# Nanobody mutants against hydroxymethylpyrimidine/phosphomethylpyrimidine kinase

Target kinase: MKVSRALTIAGSDSGGGAGIQADLKTFQELGVYGMSVLTALTAQNTQGVHGVYAIPSEFIAQQMDAVLTDIGCDAVKSGMLFDSNIIETVAHKLKEHSVPNYVLDPIMIAKGGAPLLLQEAVEAVKELLLPLATVITPNLPEAEVLTGMKEIKTREQMEEAARILHDWGAQNVVVKGGHSEGEIVTDLLYDGREFIELSSTRFHTQHTHGTGCTFAAAITSGLATGKPIRTAVEQAKRFITAAISNPLGIGHGHGPTNHWAYRKENF

Starting nanobody, numbered sequentially along the chain: EVQLVESGGGLVQPGRSLTLSCAASGSTVENQFYGWYRQAPGKQRELVAAIVNEKLFYADSVKGRFTISRDNAKNSIYLQMNSLRPEDTALYYCARANPVELEIAYWGQGTQVTVSS

Predicted complex (target, then binder):
């Protein structure tokens, strides 16, 4: 029996709702052997982050080598990478090990619009990681930063952003419309030839912790099992929709999504 | 409850120095992701410098001129700004970030720095 393998390169969330914890839960629920490379540790719960410990780029490289020289992977997802040195390290190792499928979750903008990365790190993402990406999954603010477009609100603007990112090297682009207003959340997949719309109902809950991480991890799982990009993205949309619509309701703050919800709908 | 209060801003001539401070209360500054942001008139807020553990990060526009530091005993974060230029004129904010949750958890009220002849 061939086992599909997926790697997440991201931070550790001690509360279990985001980071590599959410990614590993997603890999498990989608039948993929999950592995992790840690970029940071957090002392974190539903009410906040009470401590952060960044991992040196040399140790990130060591983790990647340990996993990729022995176990290998069929797909890799990256989340928050912090600075250009880490971005360069990750890009170098992805190429060195000839990783077959790379999902770039281009985390660079906080909710509310404040940047999380220095501009030099944003440029490093564009120059080094974007050309390696099987798929990039920006939200609307991230797409604005990456493309330089001043405002992305309409379907036509989302299409324009997707074409730009594809032209700059990403094989496929998913523009996430969750930051738009209205009761329908529409994501847009561009495969270089056509646009595929993925829509769902917006849920008004504070238990959305880990949503972006889980979506990217679900796409990674689909690619690791050999699914075409459209199928992988459609499955990921169903996975995250189920996870958000059936909250666990644990913790006293912004609680986790429900990674078990998809299994009930498909088993 | 965590609160961040900036001070140290003012009007200065080009080439001079200022030190901004950010006093935190309600939580330690140790082992946290802190950043200094600035917003010039008509511009979007940008990250200028950040500190987490012993790692320091600087925007290219301020490298070699600005230094971020942390004093755990005073529970404060500082931004030493040397060789100030007119383009450094902005409202400067201290912020604590949740990088895994992709949000700014706390903002200060800001302190104005104006660099002009």
């Amino acid at each position: 029996m061939k086992v599909s393998r997926a790697l997440t390169i991201a931070g550790s969330d001690s509360g279990g709702g985001a980071g590599i914890q959410a990614d590993l839960k997603t890999f498990q629920e989608l039948g993929v052997y999950g592995m992790s490379v840690l970029t940071a540790l957090t002392a974190q719960n539903t009410q906040g982050v009470h401590g952060v410990y960044a991992i040196p780029s040399e140790f990130i490289a060591q983790q990647m080598d340990a996993v990729l020289t022995d176990i290998g992977c069929d797909a890799v997802k990256s989340g928050m990478l912090f600075d250009s040195n880490i971005i360069e390290t990750v890009a170098h190792k992805l190429k060195e090990h000839s990783v077959p499928n790379y999902v770039l979750d281009p985390i660079m903008i906080a909710k509310g619009g404040a940047p999380l990365l220095l501009q030099e790190a944003v440029e490093a993402v564009k120059e080094l990681l974007l050309p390696l990406a099987t798929v990039i999954t920006p939200n609307l603010p991230e797409a604005e930063v990456l493309t330089g477009m001043k405002e992305i609100k309409t379907r036509e603007q989302m299409e324009e952003a997707a074409r730009i990112l594809h032209d700059w090297g990403a094989q496929n682009v998913v523009v996430k419309g969750g930051h738009s207003e209205g009761e329908i959340v529409t994501d847009l997949l561009y495969d270089g030839r056509e646009f595929i719309e993925l829509s769902s109902t917006r849920f008004h809950t504070q238990h959305t912790h880990g949503t972006g991480c889980t979506f990217a991890a679900a796409i990674t799982s689909g690619l690791a099992t050999g699914k075409p990009i459209r199928t992988a993205v459609e499955q990921a949309k169903r996975f995250i929709t189920a996870a958000i619509s059936n909250p666990l309701g644990i913790g006293h703050g912004h609680g986790p999504t429900n990674h078990w919800a998809y299994r009930k709908e498909n088993f | 409850e965590v609160q961040l209060v900036e001070s140290g801003g003012g009007l200065v001539q080009p080439g001079r120095s200022l030190t901004l401070s950010c006093a935190a209360s309600g939580s330690t500054v140790e082992n946290q992701f802190y950043g200094w942001y600035r917003q010039a008139p008509g511009k979007q807020r940008e990250l200028v410098a950040a500190i987490v553990n012993e790692k320091l990060f600087y925007a290219d526009s301020v490298k070699g001129r600005f230094t971020i530091s942390r004093d755990n005993a005073k529970n404060s974060i500082y931004l030493q700004m040397n060789s100030l230029r007119p383009e450094d004129t902005a409202l400067y904010y201290c912020a604590r970030a949740n990088p895994v949750e992709l949000e700014i958890a706390y903002w200060g009220q800001g302190t104005q720095v104006t660099v002009s002849s």

Every structure and binding effect described here was computed, not measured.

## CDR3 and the target around Gln44

The asparagine 98 to arginine mutant, set against the starting sequence, was a far weaker predicted binder. Asn98, in the binder's CDR3, had rested against target Val49, and with arginine the complex could not be modelled reliably. The long, charged side chain may not have fitted there.

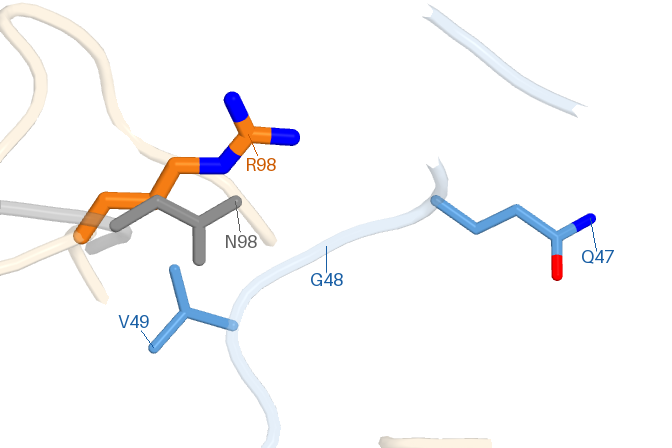
Asparagine 98 to arginine, with the old side chain in gray, the new one in orange, and target Gln47, Gly48 and Val49 in blue. The close-ups each come from a single predicted structure, whose polar contacts are dashed; the text counts only contacts that most of the models share.

Introduced into the starting binder, glutamate 101 to arginine was a predicted improvement for binding. Glu101 had hydrogen-bonded to target Gln44 and packed against it and His209. Arginine kept the packing and hydrogen-bonded instead to target His209 and the Thr46 backbone, while binder Ile104 gained contact with target Ala110. Its reach and hydrogen-bond donors probably suited this polar site. This mutant became the parent sequence.

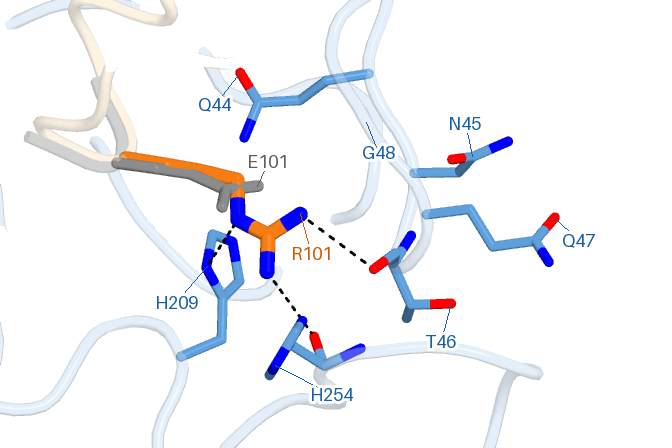
Glutamate 101 to arginine, near target Gln44, Thr46 and His209.

## CDR1 and CDR2

With phenylalanine 33 to isoleucine, predicted binding got much worse. Phe33 in CDR1 had lain against target Phe82, and the mutant had no dependable bound arrangement. A shorter, branched side chain probably could not replace the contact between aromatic rings.

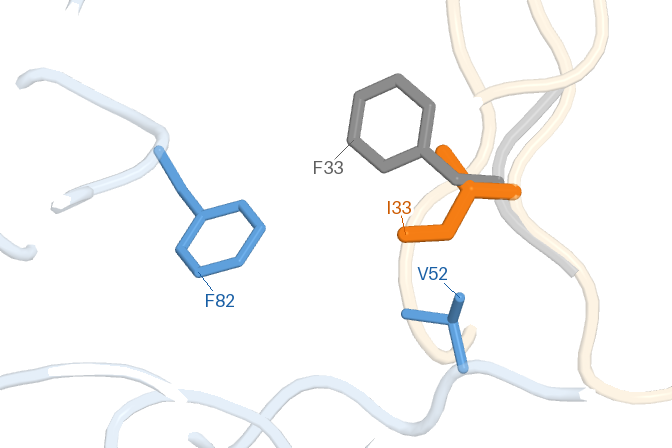
Phenylalanine 33 to isoleucine, with the mutant laid onto the earlier design's pose beside target Val52 and Phe82.

Asparagine 53 to isoleucine was expected to weaken binding. Asn53 in CDR2 had packed against target Tyr53 and Ala54 and hydrogen-bonded to the Ala54 backbone. Isoleucine, whose side chain cannot form that bond, only grazed Ala54. The binder also lost the contacts of Phe33 with target Phe82 and of Ile104 with target Ala110.

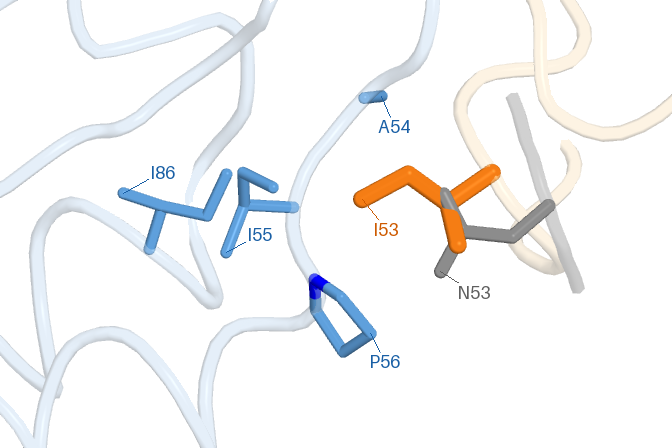
Asparagine 53 to isoleucine, with the old binder laid onto the new pose near target Ala54, Ile55, Pro56 and Ile86.

## CDR3 and the edge of CDR2

For the arginine 101 to serine mutant, binding was expected to decrease relative to the parent sequence. Serine scarcely reached target Gln44 and His209, and arginine's hydrogen bonds to His209 and the Thr46 backbone were gone. Polarity without length seemed insufficient at this CDR3 position.

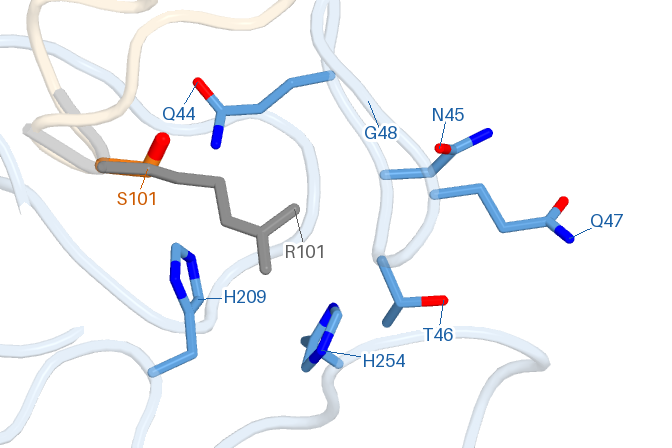
Arginine 101 to serine, near target Gln44, Thr46 and His209.

The tyrosine 58 to phenylalanine mutant was predicted to bind about as well as the parent sequence. Either ring at this CDR2 position only brushed target Leu118 and Glu120, so the hydroxyl apparently contributed little. Tyrosine was retained.

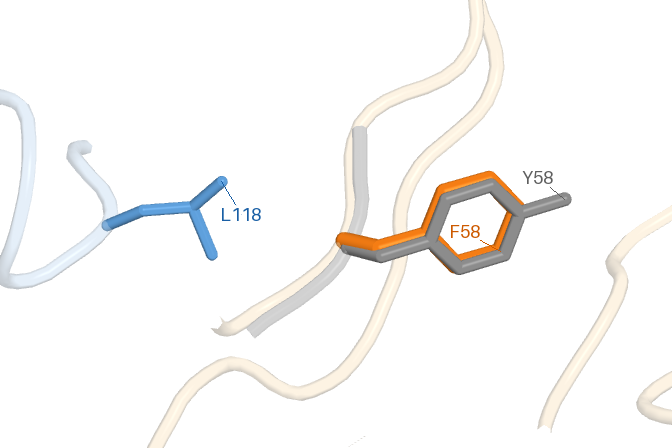
Tyrosine 58 to phenylalanine, with target Leu118.

Introduced into the parent sequence, alanine 97 to leucine was a large setback for predicted binding. Ala97 in CDR3 had made only marginal contact with target Val52 and Leu116, and the mutant could not be placed on the target with confidence. Leucine's shape may have disturbed the loop, though the contacts gave no clear cause.

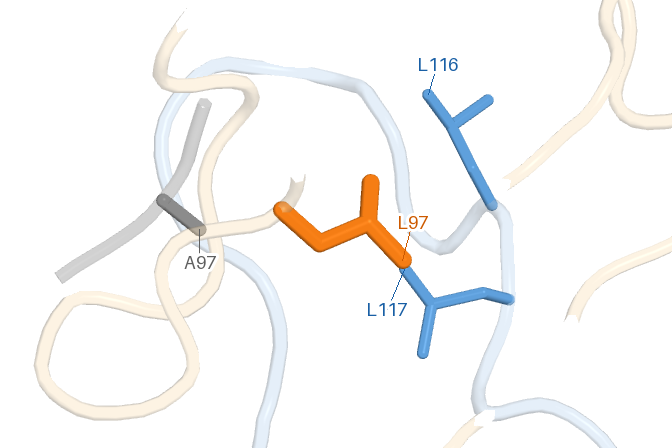
Alanine 97 to leucine, beside target Leu116 and Leu117.

Leucine 102 to alanine was expected to improve binding. Leu102 in CDR3 had packed against target Ile107 and Leu116. Alanine gave up that packing but kept the backbone-to-backbone hydrogen bond with target Lys111. The contacts did not explain the gain, although a smaller residue may have let the loop settle more easily. The mutation joined Arg101 in the parent sequence.

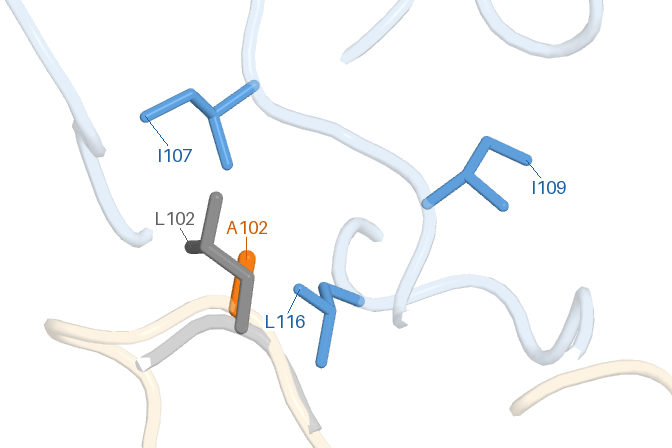
Leucine 102 to alanine, among target Ile107, Ile109 and Leu116.

## Polar contacts along the target from Gln44 to Ala54

Once asparagine 98 was changed to tyrosine, binding was expected to decrease relative to the new parent sequence. Binder Asn98 had by then formed a hydrogen bond to target Gln44, which tyrosine lost while lying against Gly48 and Val49. Binder Gln32 and Asn53 gained hydrogen bonds to the target backbone, but losses elsewhere included binder Phe33's packing and the salt bridge from binder Lys63 to target Glu120. The bulky ring appeared to shift the wider interface.

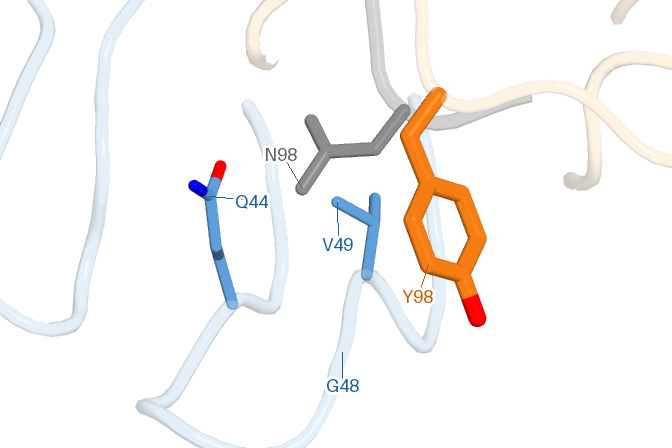
Asparagine 98 to tyrosine, with target Gln44, Gly48 and Val49.

The asparagine 98 to aspartate mutant, set against the parent sequence, was a weaker binder in the prediction. Aspartate stayed against target Val49 but lost the bond to Gln44. New contacts from binder Gln32 to target His50 and from binder Arg96 to the target Val49 backbone did not compensate. Since aspartate is close to asparagine in size, the neutral amide, which can donate a hydrogen bond, probably mattered.

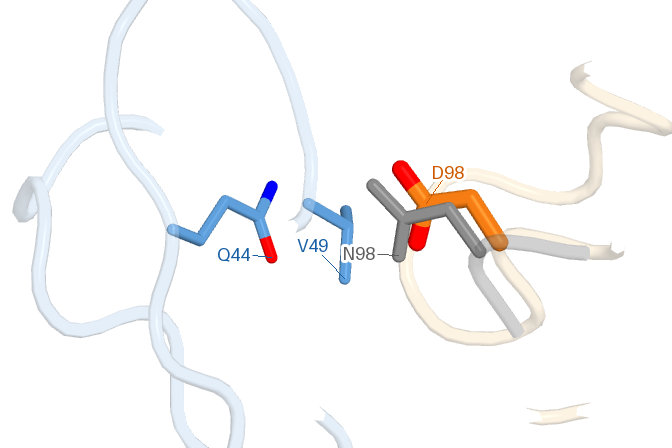
Asparagine 98 to aspartate, with target Gln44 and Val49.

In CDR2, asparagine 53 to tyrosine was a setback for computed binding. The new ring still met the target's Tyr53, but the hydrogen bond to the target Ala54 backbone disappeared, as did packing contacts from binder Phe33, Val52 and Pro99. As with isoleucine, this suggested that the small amide helped seat the loops.

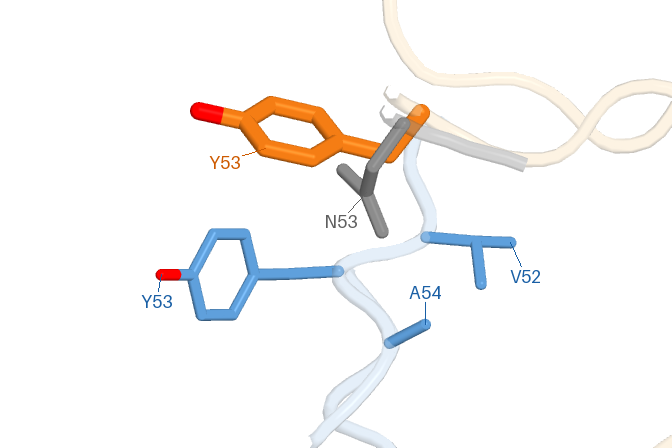
Asparagine 53 to tyrosine, alongside target Val52, Tyr53 and Ala54.

When it came to arginine 101 to glutamine, predicted binding stayed about where it was. In this parent sequence, Arg101 formed a salt bridge with target Asp13 and a hydrogen bond with His209. Glutamine instead hydrogen-bonded to target Gln44 and packed against it and Val49, while binder Asn98 lost its own bond to Gln44. A long, neutral, polar side chain could apparently stand in for the positive one. Arginine was kept.

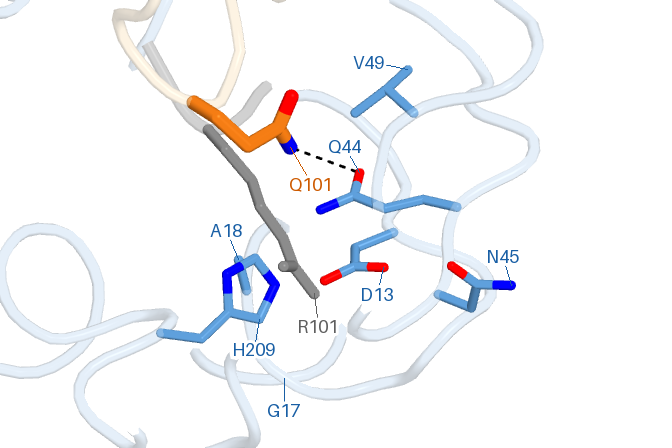
Arginine 101 to glutamine, near target Asp13, Gln44, Val49 and His209.

## The hydrophobic surface at target Phe82 and Leu116

Phenylalanine 33 to arginine was expected to weaken binding greatly. It removed the CDR1 ring that had rested on target Phe82, and no trustworthy model of the complex emerged. Burying a charge against this nonpolar surface would be costly, and the isoleucine result suggested that hydrophobicity alone was not enough either.

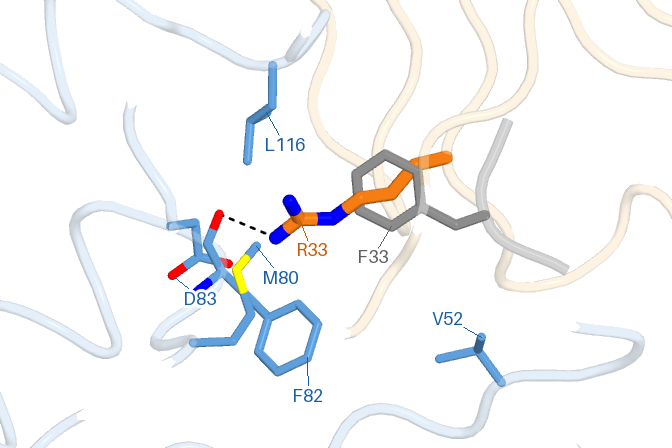
Phenylalanine 33 to arginine, with target Val52, Met80, Phe82, Asp83 and Leu116.

For the alanine 97 to isoleucine mutant, binding was expected to increase greatly relative to the parent sequence. Like alanine, isoleucine only skimmed target Val52 and Leu116, so the contact changes lay elsewhere. Binder Asn53 gained a hydrogen bond to the target Val52 backbone, and binder Val100 reached target Ser12. Binder Pro99 exchanged target Met80 and Phe82 for Thr42, and binder Ile104 left target Ala110.

Isoleucine branches closer to the backbone than leucine and may have braced CDR3 in a favorable shape. However, leucine had been tried with Leu102 still in the binder, so shape was not the only difference. Ile97 was carried into the parent sequence.

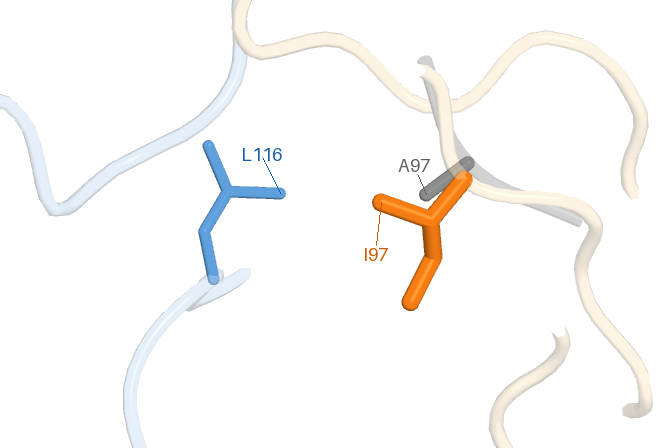
Alanine 97 to isoleucine, beside target Leu116.

## CDR3 at target Asp13 and His209

The arginine 101 to phenylalanine mutant, compared with that parent sequence, was a far weaker predicted binder. Arginine had made a salt bridge with target Asp13 and a hydrogen bond to the Asn45 backbone. Phenylalanine offered only packing against target Ala18 and His209. Binder Asn53 and Asn98 also lost their hydrogen bonds to target Val52 and Gln44, respectively. Bulk without polar groups seemed poorly suited to the site.

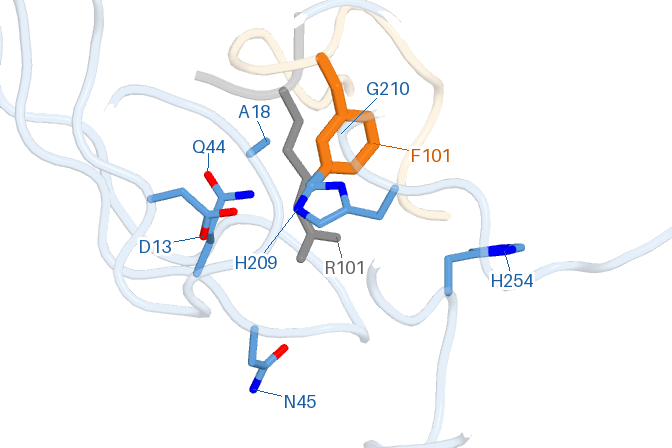
Arginine 101 to phenylalanine, near target Asp13, Ala18, Asn45 and His209.

## The whole interface

The best design combined alanine 97 to isoleucine, glutamate 101 to arginine and leucine 102 to alanine. It was predicted to bind far better than the start, and its interface was modelled with confidence.

Final sequence: EVQLVESGGGLVQPGRSLTLSCAASGSTVENQFYGWYRQAPGKQRELVAAIVNEKLFYADSVKGRFTISRDNAKNSIYLQMNSLRPEDTALYYCARINPVRAEIAYWGQGTQVTVSS

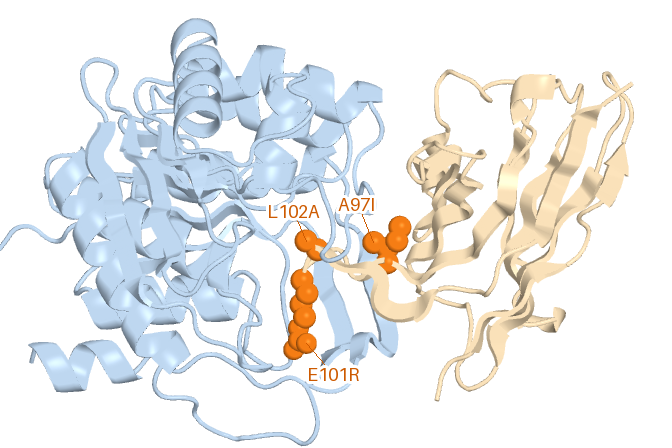
The final complex, with the target in pale blue, the binder in pale orange and the side chains that differ from the start as orange spheres.

The predictions favored a CDR3 with a long, polar hydrogen-bond donor at position 101, either arginine reaching target Asp13 or glutamine bonding to target Gln44. They preferred isoleucine at 97 and a small alanine at 102, possibly through effects on loop shape. Asparagine was favored at binder positions 98 and 53, where it bonded to target Gln44 and the target backbone, respectively. At binder position 33, the preference was for phenylalanine against target Phe82.

Other binder residues supported the modelled interface but were never varied. Pro99 and Val100 packed around target Thr42, Asn31 paired with the target Val52 backbone, and Lys55 and Lys63 formed salt bridges with target Asp83 and Glu120. Framework residues Tyr37, Leu47 and Trp107 met target Pro115, Leu118 and Ala114.

In the binder, the predictions disfavored glutamate, serine or phenylalanine at 101, leucine at 97 alongside Leu102, loss of the aromatic ring at 33, and every tested replacement of the amides at 53 and 98.